Scientist: The target is a probable nicotinate-nucleotide adenylyltransferase from Nitrospirota.

Its sequence is: MRIGVFGGTFNPIHYGHLRAAEEVKEALTFDKVLFVPSGTPPLKTEDLADSLDRFEMARLAMAGNRAFEVLDIECRKPQKSYTVETMEALLKLYGHAELFFMLGIDAFLDIPNWWMPEKLVSLVNFAVLARPGCRLVDLLESPYIDVERSNLELLEKDSREILSLKLKSLREAYLVKITPLDISSSDIRRLHRAGQSIKYLLPENVESFIISHKLYLPVM

The starting minibinder is: MTIKELLEKAKEKPTSKQYKALEDIYLYDKDLSEEEREKIIKSLNNLFNFFEDNFMTGHSQVR

Folding the sequences together gives this model.
Amino acid sequence: MRIGVFGGTFNPIHYGHLRAAEEVKEALTFDKVLFVPSGTPPLKTEDLADSLDRFEMARLAMAGNRAFEVLDIECRKPQKSYTVETMEALLKLYGHAELFFMLGIDAFLDIPNWWMPEKLVSLVNFAVLARPGCRLVDLLESPYIDVERSNLELLEKDSREILSLKLKSLREAYLVKITPLDISSSDIRRLHRAGQSIKYLLPENVESFIISHKLYLPVM
Amino acid sequence: MTIKELLEKAKEKPTSKQYKALEDIYLYDKDLSEEEREKIIKSLNNLFNFFEDNFMTGHSQVR
Repeated sequence: MRIGVFGGTFNPIHYGHLRAAEEVKEALTFDKVLFVPSGTPPLKTEDLADSLDRFEMARLAMAGNRAFEVLDIECRKPQKSYTVETMEALLKLYGHAELFFMLGIDAFLDIPNWWMPEKLVSLVNFAVLARPGCRLVDLLESPYIDVERSNLELLEKDSREILSLKLKSLREAYLVKITPLDISSSDIRRLHRAGQSIKYLLPENVESFIISHKLYLPVM
Repeated sequence: MTIKELLEKAKEKPTSKQYKALEDIYLYDKDLSEEEREKIIKSLNNLFNFFEDNFMTGHSQVR
């Protein structure tokens, strides 16, 4: 059983998230994608909705897609969540499943700055998401993969959507090209605060949730 | 490293290391001027948006 794990703030979830997850699921033949909304950070930045509201919006967004599921395991914790701990919890929950941690290139390159990064790289497989215009050669900066510059340069020009990366662990890693939808959560929040339409940037039931719960509006 | 140098580094190389350092300064440095506080919170918001847009996990996950 192959399971993608898509962590994020999802503030709010939108079609950029949903489409990327669907494409990676097809490309890597996942049986399921687990969306894991983050909890509450120590410093709340601009317009961060409550973690349970972000969880509910994600749950609404994937209604009708039986391959997608949202988990509240980080939302329920009163403490910080570390990715290695979340992955350990998911491995216990899903037994012998093959977990693939889904993240962007910049996130993958940032892993050396994370909590217990060596353990994380040995614990799960990786699905590294690439948008057109990303500098794929930046992956040479990673201490965790063994890849030649020529192979990355060929992939930038190649019609193929997937490249196997050779992790220095026993785990698998894949670089997956995704369709770049120009949709961001910060733009949605800005449009809504300005009284402008957010229709068609995210599912209608998520749009309705934002409106009815008065999320992302100026404080009165 | 000075606050100015850290703010510039966060623009050039947006990583969770820079976010964590700026977050700690904002939360715990009692001697910050209003100008410094405004610059730091703006930088933290920009980093947060960058992380969202690049499918990085939530900030609690990258610590």

Colleague: Every structure and outcome here reflects a computer prediction of the interface, not a laboratory measurement.

Scientist: What does Met56Phe do, in the binder's C-terminal loop?

Colleague: Predicted affinity is about the same, so the starting design remains the incumbent. Methionine only grazes target Gly7, while phenylalanine settles into a pocket formed by target Phe6, Leu103, Gly104, Leu129, Arg131 and Ile178. The contacts don't explain why this brings no gain.

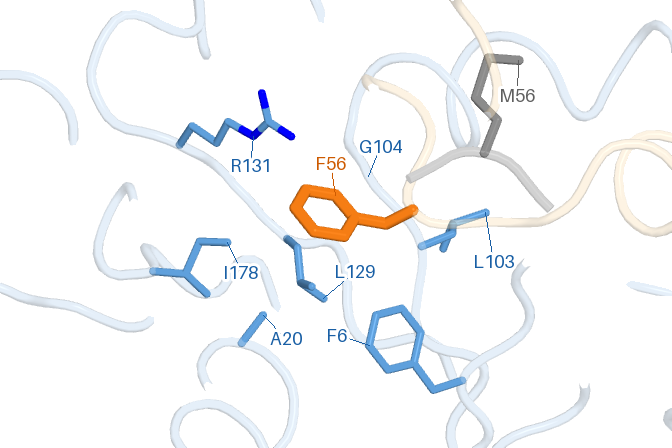
Met56Phe, with the old binder laid onto the new pose, shows the old side chain in gray, the new in orange, and target residues including Phe6, Leu103 and Ile178 in blue. Dashes in these pictures mark polar contacts in a single prediction; the text counts only contacts that most of the models share.

Scientist: And Ser16Val, in helix 2?

Colleague: It comes out behind in the prediction. Serine hydrogen-bonds to target Asp110 through both backbone and side chain, whereas valine merely rests against it. A hydroxyl probably suits that carboxylate better than a hydrocarbon does.

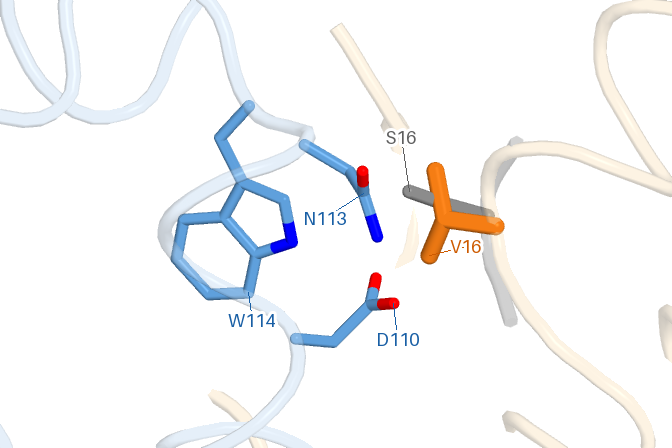
Ser16Val is shown with target Asp110, Asn113 and Trp114.

Scientist: What about Thr57Pro, in the loop?

Colleague: Predicted affinity increases, making this the incumbent. Threonine only brushes target Gly7, Gly8, Phe101 and Trp114, while proline sits against Gly7, Phe101 and Trp114. Binder Phe55 and Met56 gain contacts too, though Gln61 loses a backbone hydrogen bond to target Thr83. Proline's rigid, nonpolar ring may both suit the aromatic neighbors and steady the loop.

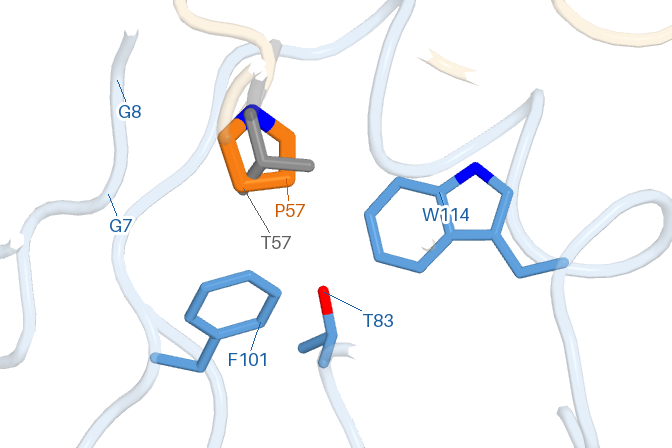
Thr57Pro is shown with target Gly7, Phe101 and Trp114.

Scientist: How does Phe55Ile fare, in the same loop?

Colleague: It is expected to be a far weaker binder. Phe55 fills the pocket of target Phe6, His17, Leu103, Leu129 and Ile178, and its backbone hydrogen-bonds to that of target Gly104. With isoleucine, the binder cannot be placed reliably, which suggests that a smaller, branched hydrophobe cannot replace the ring as an anchor.

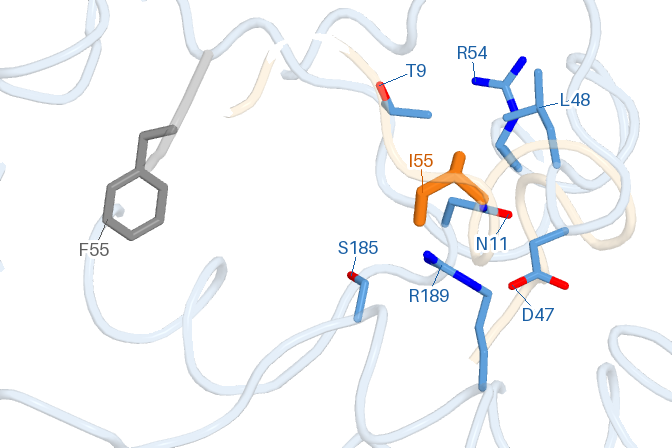
Phe55Ile, laid onto the earlier design's pose, is shown with target Thr9, Asn11, Leu48 and Arg189.

Scientist: What happens with Met56Phe now that the binder carries Pro57?

Colleague: This variant comes out ahead in the prediction and becomes the incumbent. Methionine here lies against target Ala107, Asp110 and Trp114, and phenylalanine covers Asp106, Ala107 and Asp110 instead of entering the pocket as it did earlier. The backgrounds differ only at position 57, so proline probably sets the loop up to use this ring.

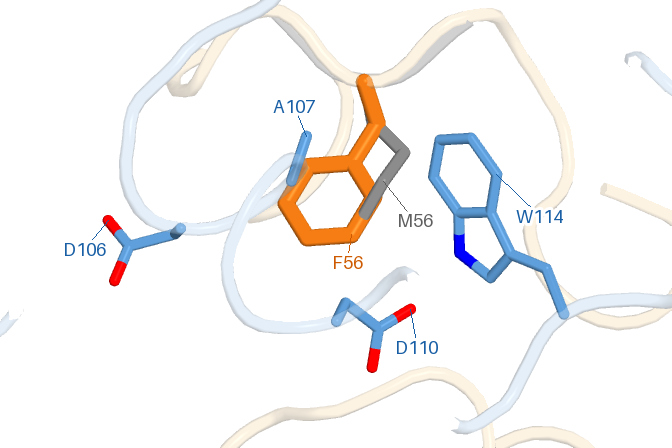
Met56Phe is shown with target Asp106, Ala107, Asp110 and Trp114.

Scientist: Suppose Phe50Tyr, in helix 3, comes with Pro57Thr.

Colleague: Predicted affinity decreases. Tyrosine turns a packing contact with target Asp106 into a hydrogen bond, while threonine gives up proline's close fit against target Gly7, Phe101 and Trp114. Binder Phe55 also loses part of its pocket contact. Removing proline is a plausible cause, given its earlier benefit, but tyrosine's share is unknown.

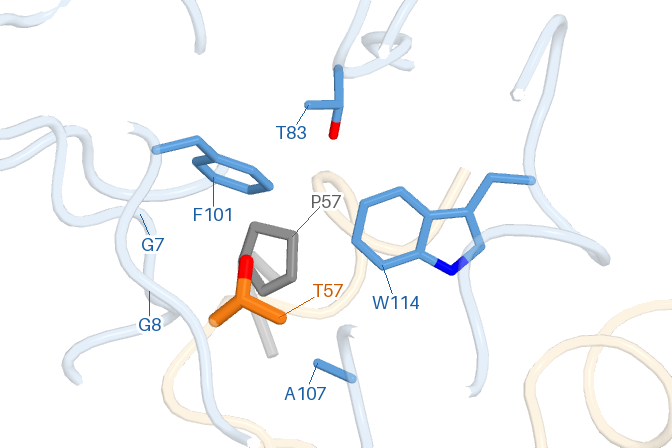
Pro57Thr is shown with target Gly7, Phe101, Ala107 and Trp114.

Scientist: And Phe50Trp alone?

Colleague: That falls behind the incumbent in the prediction. Either ring leans on target Asp106, but with tryptophan, binder Phe55 loses its packing against target Leu103 and Gly104. The extra bulk may shift the anchor in its pocket.

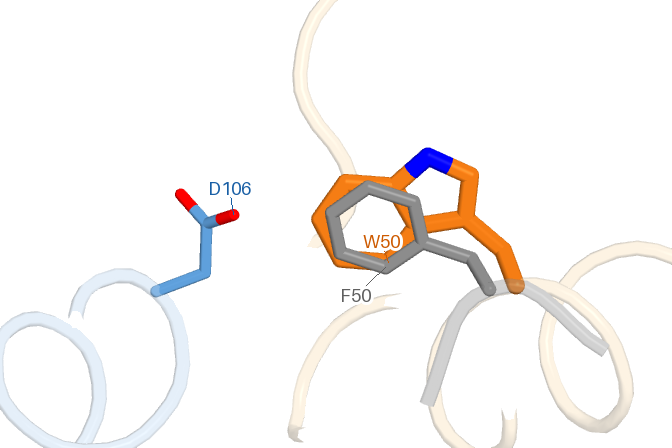
Phe50Trp is shown with target Asp106.

Scientist: What comes of Phe48Tyr, in helix 3, together with Phe56Glu?

Colleague: Predicted affinity decreases sharply. Binder Phe48 touches target Thr9 and Leu48; tyrosine hydrogen-bonds to Thr9 and reaches Pro41 and Thr45. Glutamate leaves the target's Asp106, Ala107 and Asp110 patch for Gly8 and the Thr9 backbone, and binder Phe55 loses its backbone bond to target Gly104. Repulsion from the aspartates could be responsible, though neither mutation is isolated.

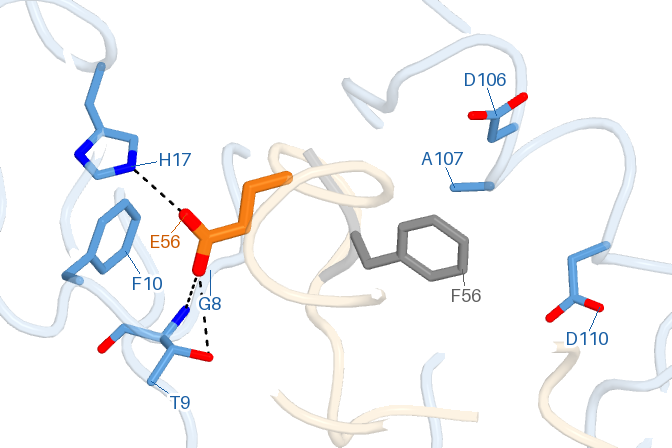
Phe56Glu is shown with target Gly8, Thr9, Asp106 and Asp110.

Scientist: What about the opposite charge, Phe56Arg?

Colleague: It is expected to be a weaker binder. Arginine keeps contact with target Ala107 and forms a salt bridge with Asp110, but no longer covers Asp106. Binder Phe50 and Phe55 lose packing as well. Charge pairing apparently does not make up for the ring's fit.

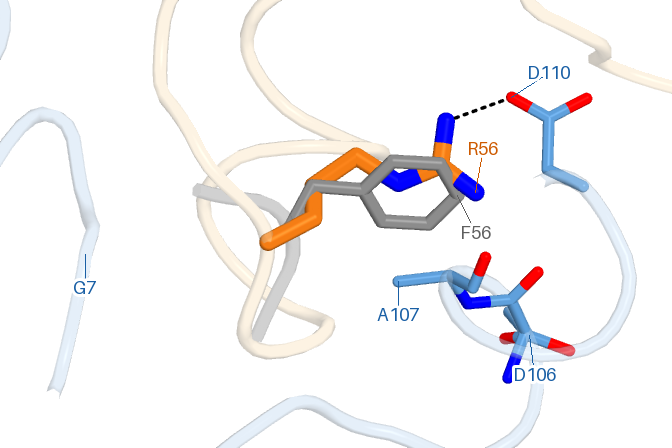
Phe56Arg is shown with target Asp106, Ala107 and Asp110.

Scientist: How do Ser60Asn and Arg63Pro do, near the binder's C-terminus?

Colleague: The pair comes out ahead in the prediction, joining Phe56 and Pro57 in the incumbent. Ser60 has no stable partner, whereas Asn60 hydrogen-bonds through its backbone to target Lys80. Arg63 only skims target Tyr82, Trp114 and Trp115, while proline rests on Trp115. Binder His59 also gains contact with target Ser38 and Gly39, although Pro57 leaves target Gly7. The whole tail may be better seated, but neither mutation can take the credit alone.

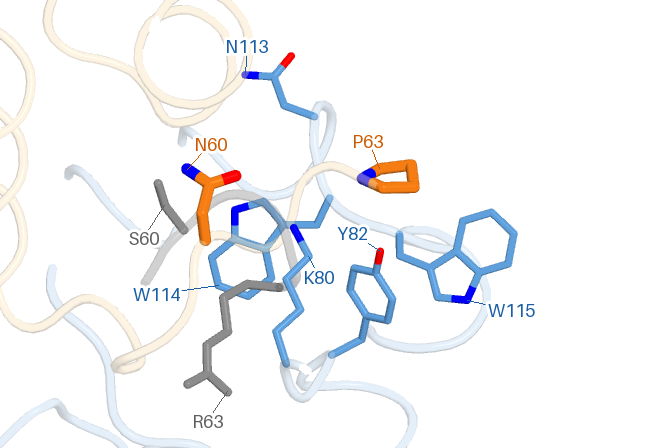
Ser60Asn and Arg63Pro, with the old binder laid onto the new pose, are shown with target Lys80, Tyr82, Trp114 and Trp115.

Scientist: What does Asn54Glu do, at the end of helix 3?

Colleague: It lands far behind in the prediction. Asparagine hydrogen-bonds to target Arg131. Glutamate could in principle pair with that arginine, but instead hovers near target Phe6, Leu103, Gly104 and Ala107. Losing the bond and bringing a charge toward a largely nonpolar pocket are both likely costs.

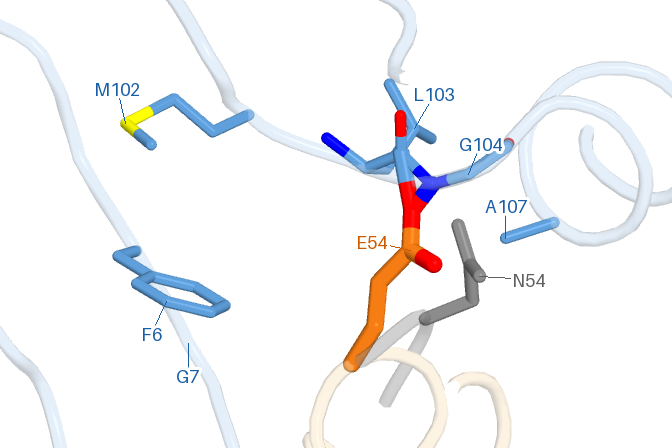
Asn54Glu, with the old binder laid onto the new pose, is shown with target Phe6, Leu103, Gly104 and Ala107.

Scientist: And Glu23Asp, in helix 2, combined with Asn54Leu?

Colleague: A much weaker binder is expected. In the incumbent, Glu23 lies against target Leu43 and Asn54 bonds to target Arg131; the variant has no dependable bound arrangement. Aspartate has less reach and leucine's side chain cannot hydrogen-bond, so either could contribute.

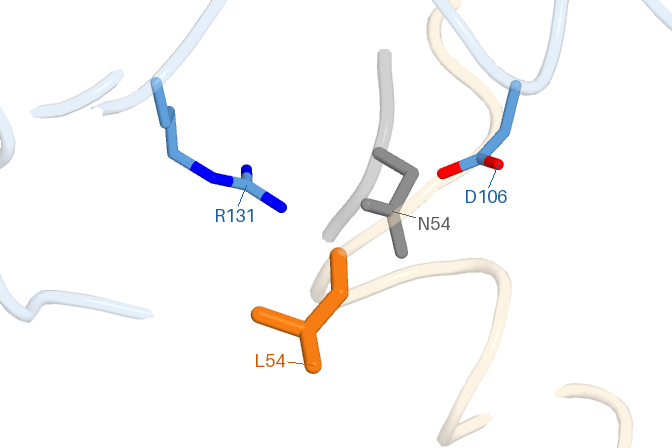
Asn54Leu, laid onto the earlier design's pose, is shown with target Asp106 and Arg131.

Scientist: What about Glu52Ala, in helix 3?

Colleague: Predicted affinity decreases. Glutamate forms a salt bridge with target Arg189, while alanine finds no lasting contact. Binder Asn45 and Phe48 pick up some packing, apparently too little to replace the charge pair.

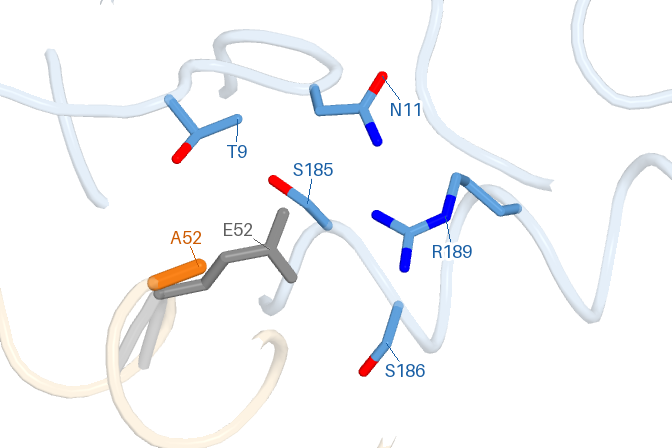
Glu52Ala is shown with target Ser185, Ser186 and Arg189.

Scientist: Back in the loop, how does Phe56Val compare?

Colleague: It comes out far behind in the prediction. Where phenylalanine spans target Asp106, Ala107 and Asp110, valine reaches only Ala107. Hydrophobicity alone seems insufficient here, and a short, branched side chain probably cannot cover the patch.

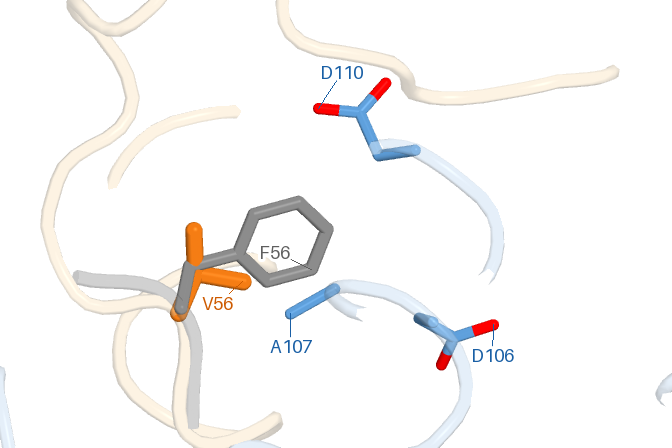
Phe56Val is shown with target Asp106, Ala107 and Asp110.

Scientist: And Glu52Tyr?

Colleague: There is a large decrease in predicted affinity. The salt bridge to target Arg189 gives way to contact with target Thr9, and binder Leu27, Phe50 and His59 all lose packing. The ring may disturb the wider interface, which would explain why it costs more than alanine.

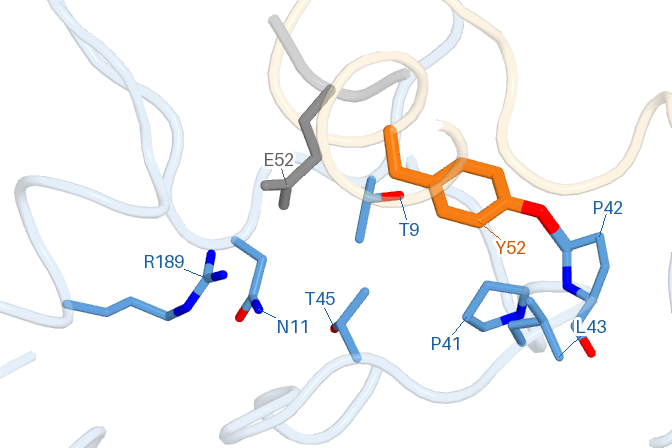
Glu52Tyr is shown with target Thr9, Leu43 and Arg189.

Scientist: What happens with Leu27Val, in helix 2, plus Glu52Lys?

Colleague: This variant is expected to bind far more weakly. The incumbent's Leu27 touches target Leu43 and its Glu52 pairs with target Arg189, but no trustworthy placement emerges for the variant. Lysine may repel the arginine and valine may fall short of the leucine; their effects cannot be separated.

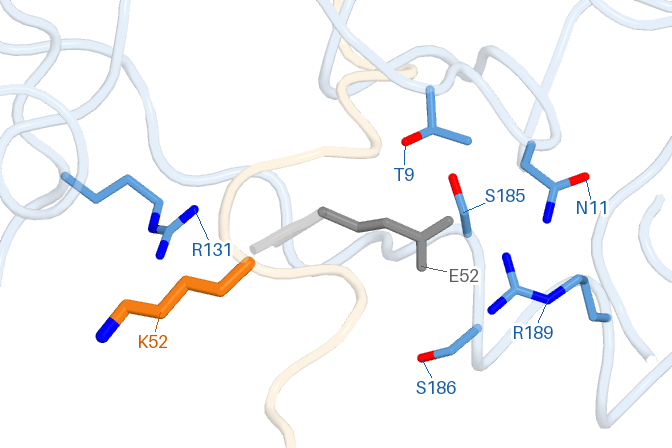
Glu52Lys, laid onto the earlier design's pose, is shown with target Arg131, Ser185 and Arg189.

Scientist: How about Phe55Asn with Gln61Glu, both in the loop?

Colleague: They come out behind in the prediction. Asparagine keeps the backbone bond to target Gly104 and contact with Phe6 and Leu103, but loses His17, Leu129 and Ile178. Glutamate preserves most of glutamine's contacts with target Tyr82, Thr83 and Trp115, but drops the hydrogen bond to the Ser81 backbone. An underfilled pocket and a missing amide donor may both matter.

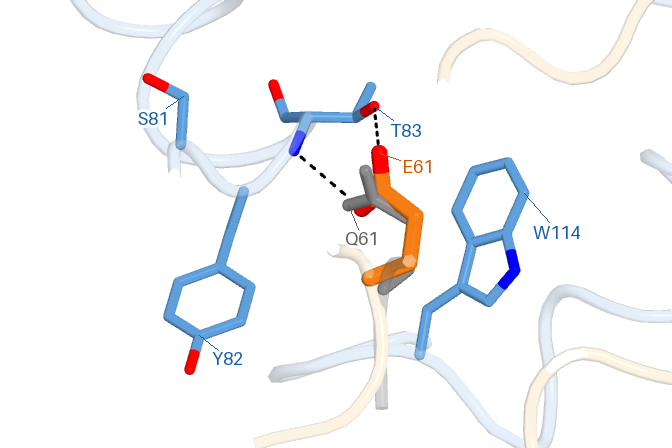
Gln61Glu is shown with target Ser81, Tyr82, Thr83 and Trp114.

Scientist: Which design is best overall?

Colleague: The incumbent carrying Met56Phe, Thr57Pro, Ser60Asn and Arg63Pro. It is expected to be a far stronger binder than the starting design, and its interface is predicted with confidence.

Its sequence is: MTIKELLEKAKEKPTSKQYKALEDIYLYDKDLSEEEREKIIKSLNNLFNFFEDNFFPGHNQVP

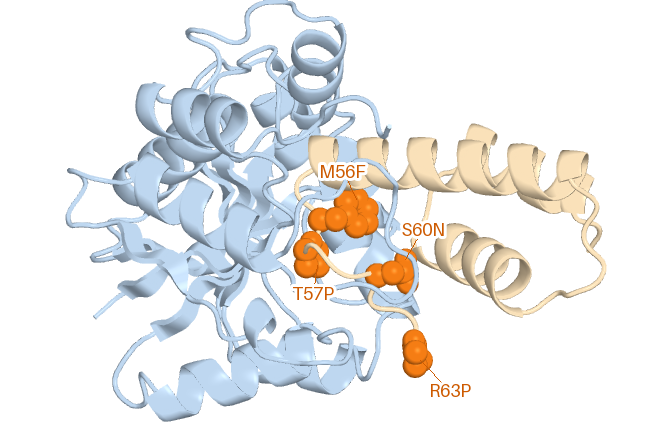
The final complex shows the target in pale blue and the binder in pale orange, with side chains that differ from the start as orange spheres.

Scientist: So what does this target want from a binder?

Colleague: The predictions favor a closely fitted C-terminal loop. That means phenylalanine at binder position 55 for the pocket around target Phe6 and Leu103, another at 56 across target Asp106, Ala107 and Asp110, and proline at 57 against target Phe101 and Trp114. Binder Asn60 and Pro63 are favored as a pair, with His59 and Gln61 supplying hydrogen bonds nearby.

On the binder's helices, they favor specific polar partners: Ser16 for target Asp110, Glu52 for target Arg189, and Asn54 for target Arg131. Binder Glu23, Tyr26 and Leu27 gather around target Leu43, though no variant isolates their value. The predictions argue against shrinking the rings at 55 and 56, putting a charge at 56 or an acid at 54, enlarging Phe50, or replacing Ser16 or Glu52. They also caution against gaining a hydrogen bond or salt bridge at the price of loosening Phe55 in its pocket.